# Design review: a nanobody against the anti-sigma factor antagonist of Mycobacteriaceae

Target, the anti-sigma factor antagonist: MIPQRDDHTLVLQVTGDLDVLTAPTLATHLDIGLTGGPSVLIVDLTEVDFLSSAGISVLVETHRLTERADISLRVVADSPATSRPIRLMNVDEIIDLYPSMDEALRGR

Starting nanobody, numbered sequentially along the chain: QVQLQESGGGLVQPGGSLRLSCAASGTIVSKSIMGWYRQAPGKERELVASISKGGFLIYAESVEGRFTISRDNVKNTLYLQMNSLKPEDTAMYYCRDFKSGSWGQGTQVTVSS

The predicted pose of the binder on its target:
């Protein structure tokens, strides 16, 4: 008998500013989500107004954790406030960016 | 010291709606990460939705777009609005305060025709 686990997807919806003041709350909330052992974690930045280097650092650390845990991390970002700073820091080279939730759910 | 009391569960038909409430004492809902879990018979307790003090939200994809977590800071109460209910949503629903690690006693939701 092959062991069964429930594959499931969690969606983290982020709003407002991701800066030095809010990044710790994001990190704690992500840790709570990852404890459930999802197969996919989607971080939806659609409603984010500002993404600082502190916020990007949380995404990079999340990538490291999800890679070790064999969890697919997907980030929805398609705005000057989000995808542009991620690309300027070359973080898009390690984190998969998606322009929409529909594309993130499909995984490609 | 922390006490969480769920209410609002019941029997509904598929496609129906319920609103779960979690009245909290001994903790401040707006200053904690709060969440709803559910446990179906024979399954482990799973995260359904959670909300941080900054308003960041987690949903299980299976309920995203159908369920809405929210809170009322004046009443110190956490809510779960459940729309378009399906038989697979049948479970005991638990409120959790992550700061203290406390759980409520649960409220049963049964979706059956």

All structures and binding outcomes here are model predictions, and experiments might show something different.

## Round 1: F98H

In the starting design, which served as the first template, F98 of CDR3 rested against the target's helical residue I32. The calculation favored histidine in its place, and F98H was carried forward. H98 still touched target I32, so the contacts do not explain the gain, though a smaller, more polar ring may suit this spot.

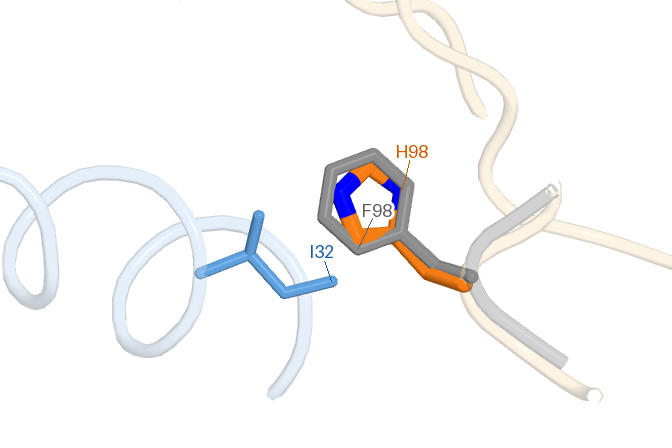
F98H beside target I32, with the old side chain in gray, the new one in orange and the target in blue. Only one of the repeated predictions is pictured each time, with dashes for its possible hydrogen bonds; some don't hold up in repeat predictions, and the text doesn't count them.

## Round 2: I58W

Tryptophan replaced I58 of CDR2, which lay against L10 and L12 on the target's strand and H29 on its helix. The variant underperformed badly in silico and was dropped. It could not be placed reliably on the target, perhaps because an indole is too bulky for the space between strand and helix.

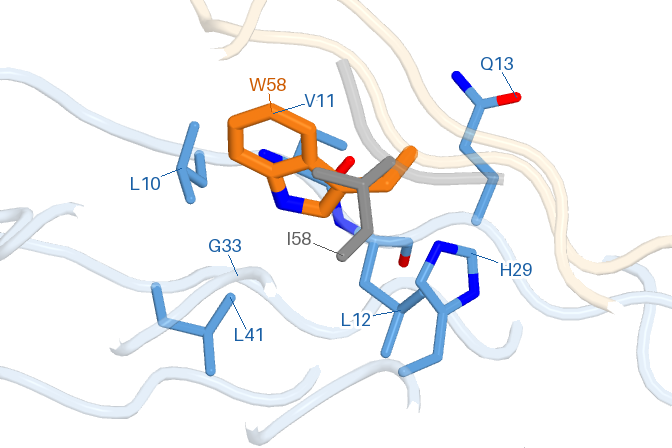
I58W laid onto the template's pose, among target residues including L10, L12 and H29.

## Round 3: F56Y

This substitution added a hydroxyl to F56, a CDR2 ring in contact with target V14, T22 and L26. It was disfavored by the calculation, so phenylalanine stayed. Y56 kept target V14 and L26 but lost T22. The hydroxyl found no hydrogen-bond partner on the target, which is probably costly in a largely nonpolar site.

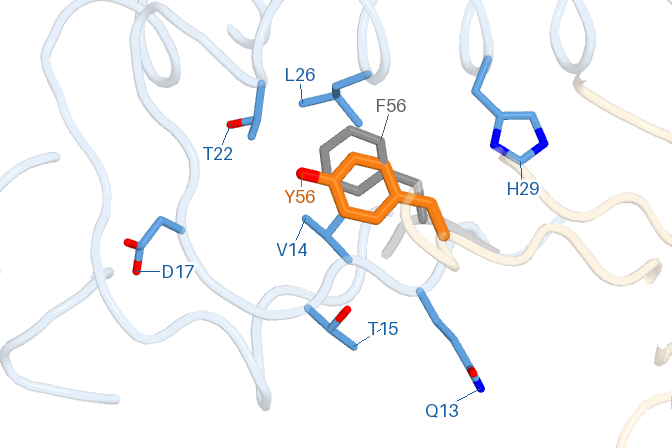
F56Y with nearby target residues, including V14, T22 and L26.

## Round 4: G54D

G54 in CDR2, which only grazed target T25, became aspartate. This design outperformed the template in silico and took its place. D54 lay against target T22 and T25 and formed a hydrogen bond with T25. The likely benefit was a polar side chain able to reach a threonine hydroxyl on the helix.

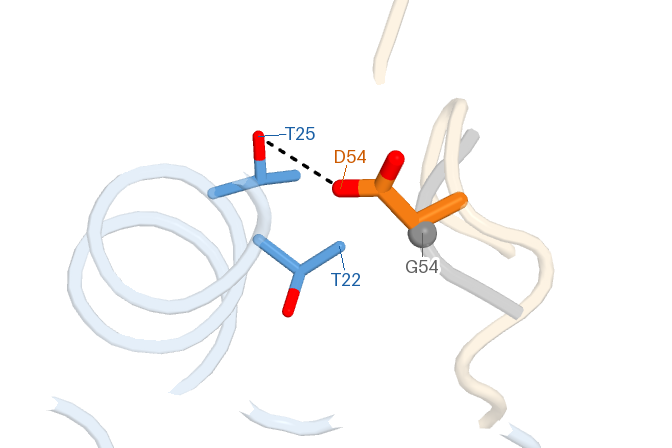
G54D next to target T22 and T25.

## Round 5: I33D

Aspartate was next tried at I33 of CDR1, which covered T28, H29 and I32 on the target helix. The calculation disfavored it, and the template was unchanged. D33 retained only target I32. Binder D54 and F56 also lost target T22, while F56 picked up L18 and T25. A short, charged side chain seems a poor substitute for isoleucine's hydrocarbon surface here.

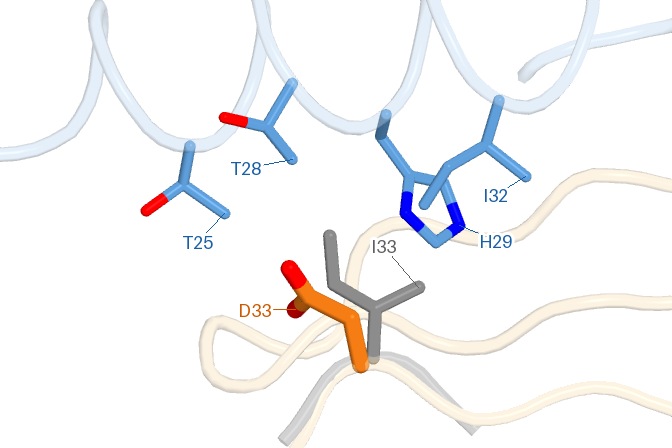
I33D facing target T25, T28, H29 and I32.

## Round 6: S50H, G55T and F56H

Three CDR2 residues changed together: S50, which touched and hydrogen-bonded to target H29; G55, which brushed target T15; and F56, which met target V14, T22 and L26. The combination was strongly disfavored by the calculation and set aside. No dependable binding pose emerged. Crowding at position 50 and added polarity at 56 are plausible causes, but the effects cannot be separated.

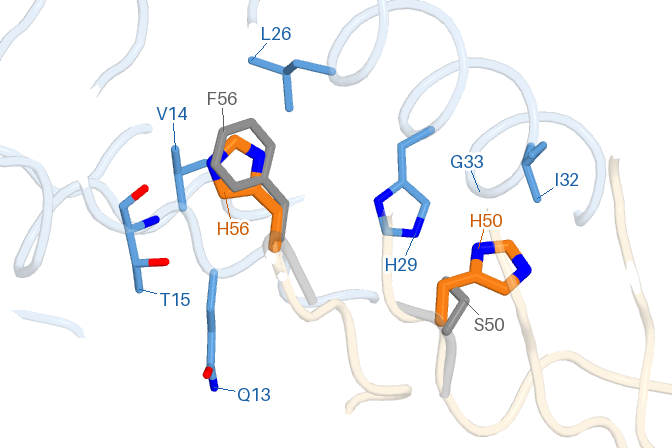
F56H and S50H laid onto the template's pose, with target residues including V14, L26 and H29.

## Round 7: I33T, I51D and I58R

Polar or charged residues replaced three binder isoleucines. I33 had contacted target T28, H29 and I32, I51 had scarcely reached H29, and I58 had sat against L10, L12 and H29. In silico, the variant underperformed by a wide margin and was discarded. Its position on the target was uncertain. Lost hydrophobic contact could be responsible, as could a charge at position 51, which usually faces a nanobody's core.

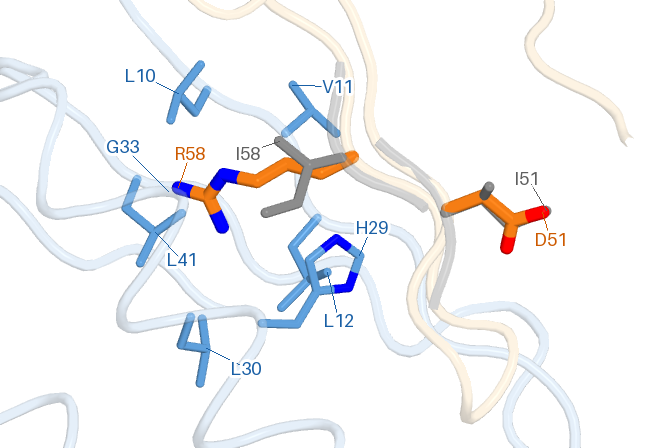
I58R and I51D superimposed on the template's pose, with target residues including L10, L12 and H29.

## Round 8: S52L

The small CDR2 residue S52, lying against target H29, was enlarged to leucine. The calculation heavily disfavored the substitution, and serine was retained. With no trustworthy pose, the new contacts are unknown. One reading is that a branched side chain cannot fit where CDR2 approaches the helix so closely.

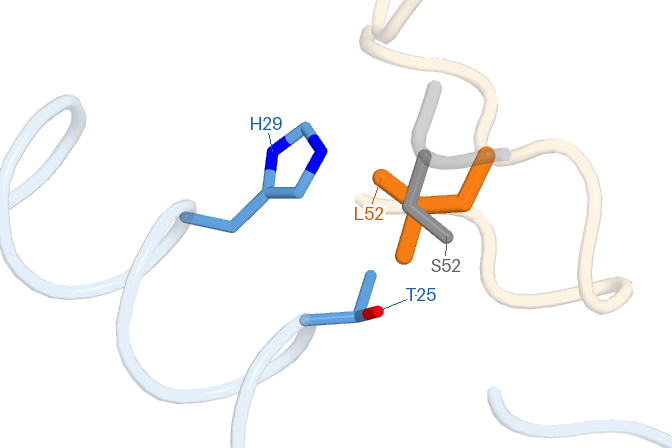
S52L near target T25 and H29.

## Round 9: S50A

Alanine removed the hydroxyl of binder S50, a residue that touched target H29 and hydrogen-bonded to it. The result greatly underperformed in silico and was not kept. A50 made no lasting contact with the target. Binder D54 and F56 lost target T22, binder Y59 lost its packing against Q13, and F56 gained target L18, T25 and H29. The serine's hydrogen bond probably helps to seat the whole of CDR2.

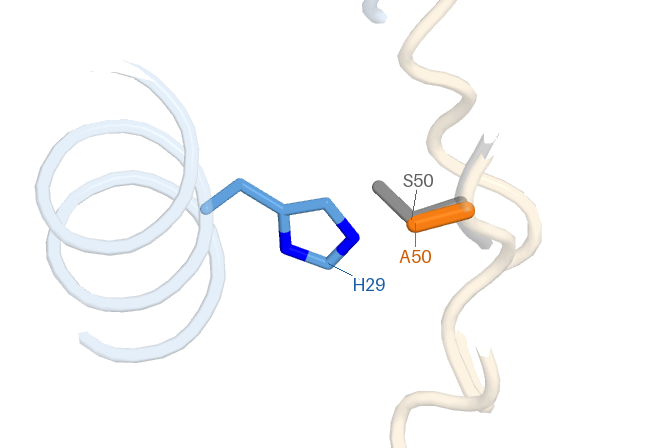
S50A beside target H29.

## Round 10: S32T

The binder's S32, in CDR1, had no persistent contact with the target and was changed to threonine. The calculation was essentially indifferent, so the template kept serine. T32 did not engage the target either, which suggests that the extra methyl group lay outside the interface.

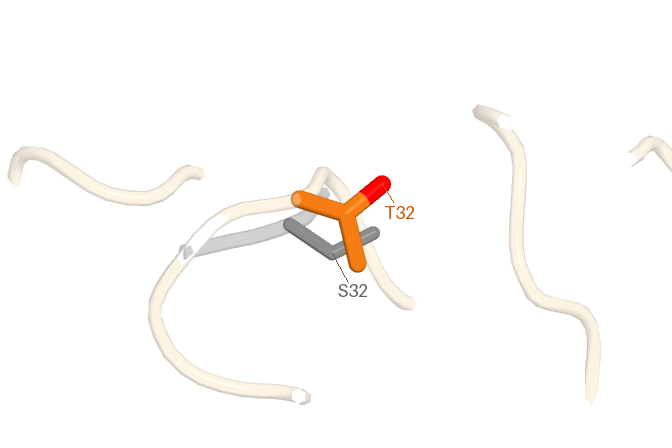
S32T, with no target residue close enough to be drawn.

## Round 11: D54N

Asparagine removed the charge of binder D54, which contacted target T22 and T25 and hydrogen-bonded to the latter. The two designs performed about equally in silico, and D54 stayed. N54 preserved both the bond and the packing with target T25 while giving up T22. Engaging T25 therefore appears to matter more than carrying a negative charge or reaching T22.

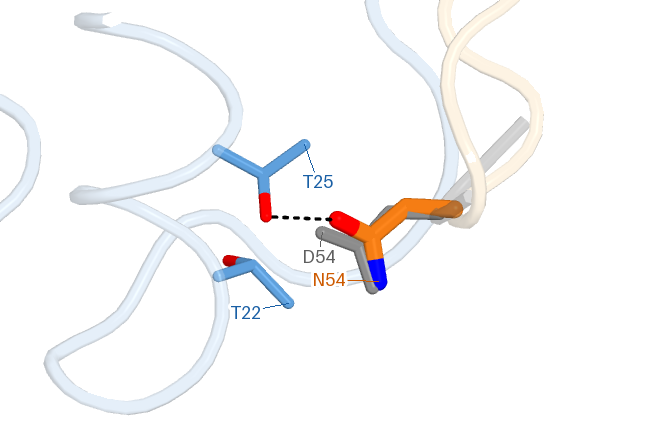
D54N alongside target T22 and T25.

## Round 12: F56W

Binder F56, still resting on target V14, T22 and L26, was exchanged for tryptophan. The larger ring was disfavored by the calculation and not adopted. W56 kept those partners, added target T15, L18 and T25, and hydrogen-bonded to the T15 backbone. However, packing was lost between binder S50 and target H29, and between binder D54 and target T22. The indole may have won its broader footprint by displacing its neighbors.

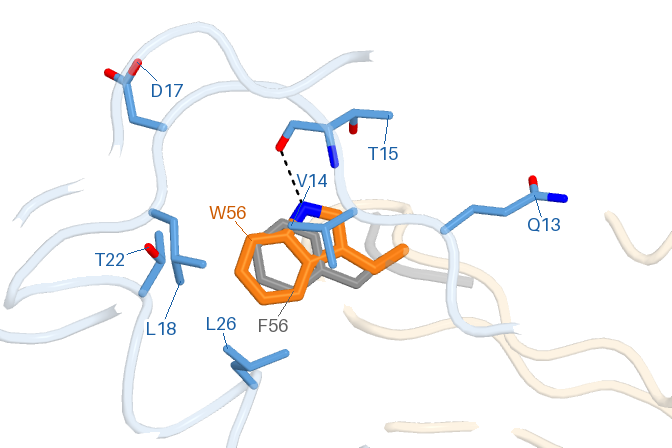
F56W among target residues including V14, T15, L18, T22 and L26.

## Round 13: S52T

Threonine added a methyl group to binder S52 where it met target H29. This variant underperformed severely in silico, leaving the template as it was. T52 touched target T25 as well as H29, and binder F56 gained L18, but binder I33 lost target H29 and D54 lost T22. As with leucine, branching at this position may have disturbed the fit against the helix.

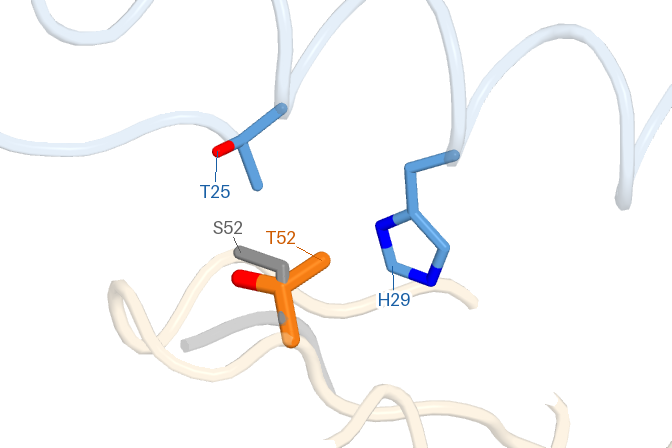
S52T with target T25 and H29.

## Round 14: I51L, D54E and I58L

Three conservative substitutions were combined in CDR2. Beforehand, I51 had skimmed target H29, D54 had touched T22 and bonded to T25, and I58 had contacted L10, L12 and H29. The calculation favored the set, and all three entered the template.

L51 remained marginal to the interface, E54 held the hydrogen bond to target T25 without touching T22, and L58 lay against target L12, H29 and I32. In the binder's framework, L47 took over target L10 and K43 formed a salt bridge with target D6. Binder F56 traded target T22 for L18, while S50 and S52 lost their packing against H29, although the S50 hydrogen bond survived. Better-distributed hydrophobic contact may explain the gain, but no single substitution can be credited.

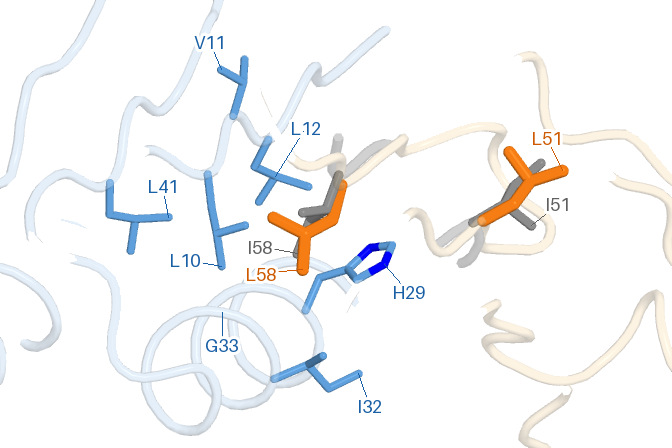
I58L and I51L with target residues including L10, L12, H29 and I32.

## Round 15: E54T, F56I and L57H

This round altered binder E54, hydrogen-bonded to target T25; F56, set against target V14, L18, T25 and L26; and L57, whose backbone paired with that of target Q13. Together the substitutions were strongly disfavored by the calculation, and none was kept.

T54 touched target T25 without bonding to it, I56 lost target L18 and gained L12 and H29, and H57 maintained the backbone pairing. Binder K43, L47 and L58 lost target D6, L10 and I32, respectively, while binder S50 regained packing with H29, and Y59 and E64 engaged target Q13. Losing the T25 bond and the aromatic ring may both have hurt, though neither was tested alone here.

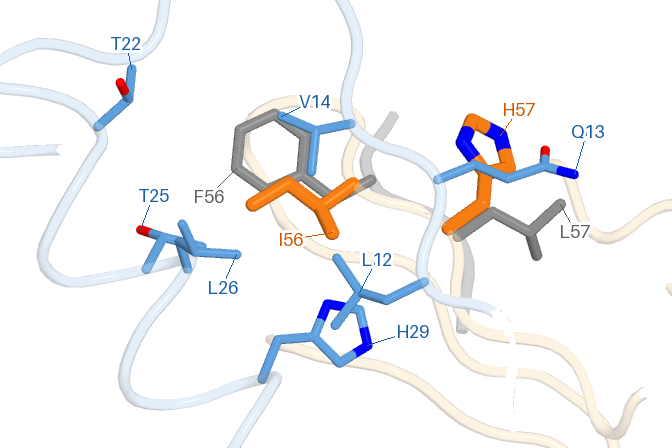
F56I and L57H near target residues including L12, Q13, V14, L26 and H29.

## Round 16: S52Q

Glutamine replaced binder S52, which in this template only lightly touched target T25 and H29. The design underperformed in silico and was dropped. Q52 lay against target H29 and hydrogen-bonded to it, binder F56 also reached H29, and binder G55 made a backbone bond with target T15. Meanwhile, the bonds from binder S50 to target H29 and from E54 to T25 disappeared. The longer side chain apparently displaced interactions worth more than those it created.

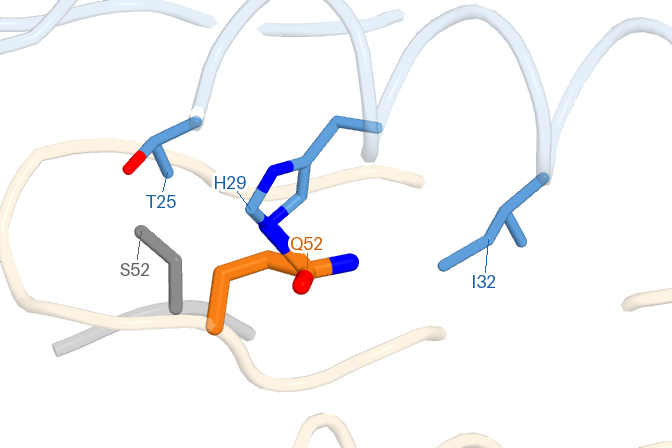
S52Q facing target T25, H29 and I32.

## Round 17: S50P

Proline was placed at binder S50, the hydrogen-bond partner of target H29. The calculation disfavored it by a large margin, and serine remained. P50 had no stable target contact, binder E54 let go of target T25, and the salt bridge from K43 to target D6 broke. New contacts from binder S52, G55 and F56 to target H29, T15 and L12, respectively, did not compensate. As with alanine, the missing hydroxyl is a likely cause, and proline may also have strained the backbone.

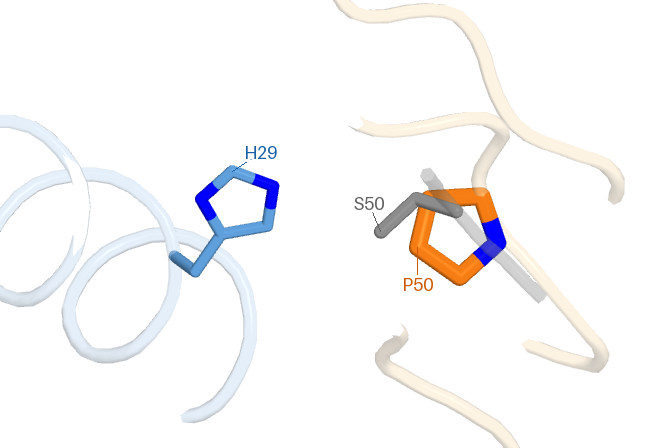
S50P next to target H29.

## The best design and what the target favors

The best design was the template from round 14, carrying F98H, I51L, G54E (by way of D54) and I58L. It far outperformed the starting nanobody in silico, and its interface was predicted with confidence.

Final sequence: QVQLQESGGGLVQPGGSLRLSCAASGTIVSKSIMGWYRQAPGKERELVASLSKEGFLLYAESVEGRFTISRDNVKNTLYLQMNSLKPEDTAMYYCRDHKSGSWGQGTQVTVSS

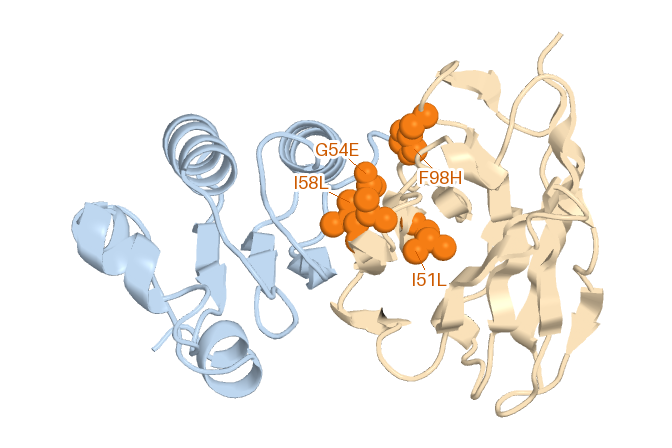
The whole final complex, with the target in pale blue, the binder in pale orange and the side chains that differ from the start as orange spheres.

The predictions favor a binder that pairs with the target's strand while fitting closely against its helix. Binder L57, Y59 and E61 made backbone hydrogen bonds to target Q13, V11 and T9, with a salt bridge from K43 to target D6 alongside. Nonpolar contact is best supplied by isoleucine at 33 against target T28, H29 and I32, phenylalanine at 56 against V14, L18 and L26, and leucine or isoleucine at 58 between L12 and H29. At binder position 98, histidine is preferred to phenylalanine.

Among polar contacts, the predictions favor serine at 50 bonded to target H29, and a side chain at 54 that can bond to target T25, as aspartate, asparagine and glutamate did. They argue against removing the hydroxyl at 50, enlarging S52, placing aspartate at 33, using tyrosine or tryptophan at 56, and putting tryptophan at 58. Added contacts alone were a poor guide to predicted binding, since several variants gained them while loosening the existing hold on the helix.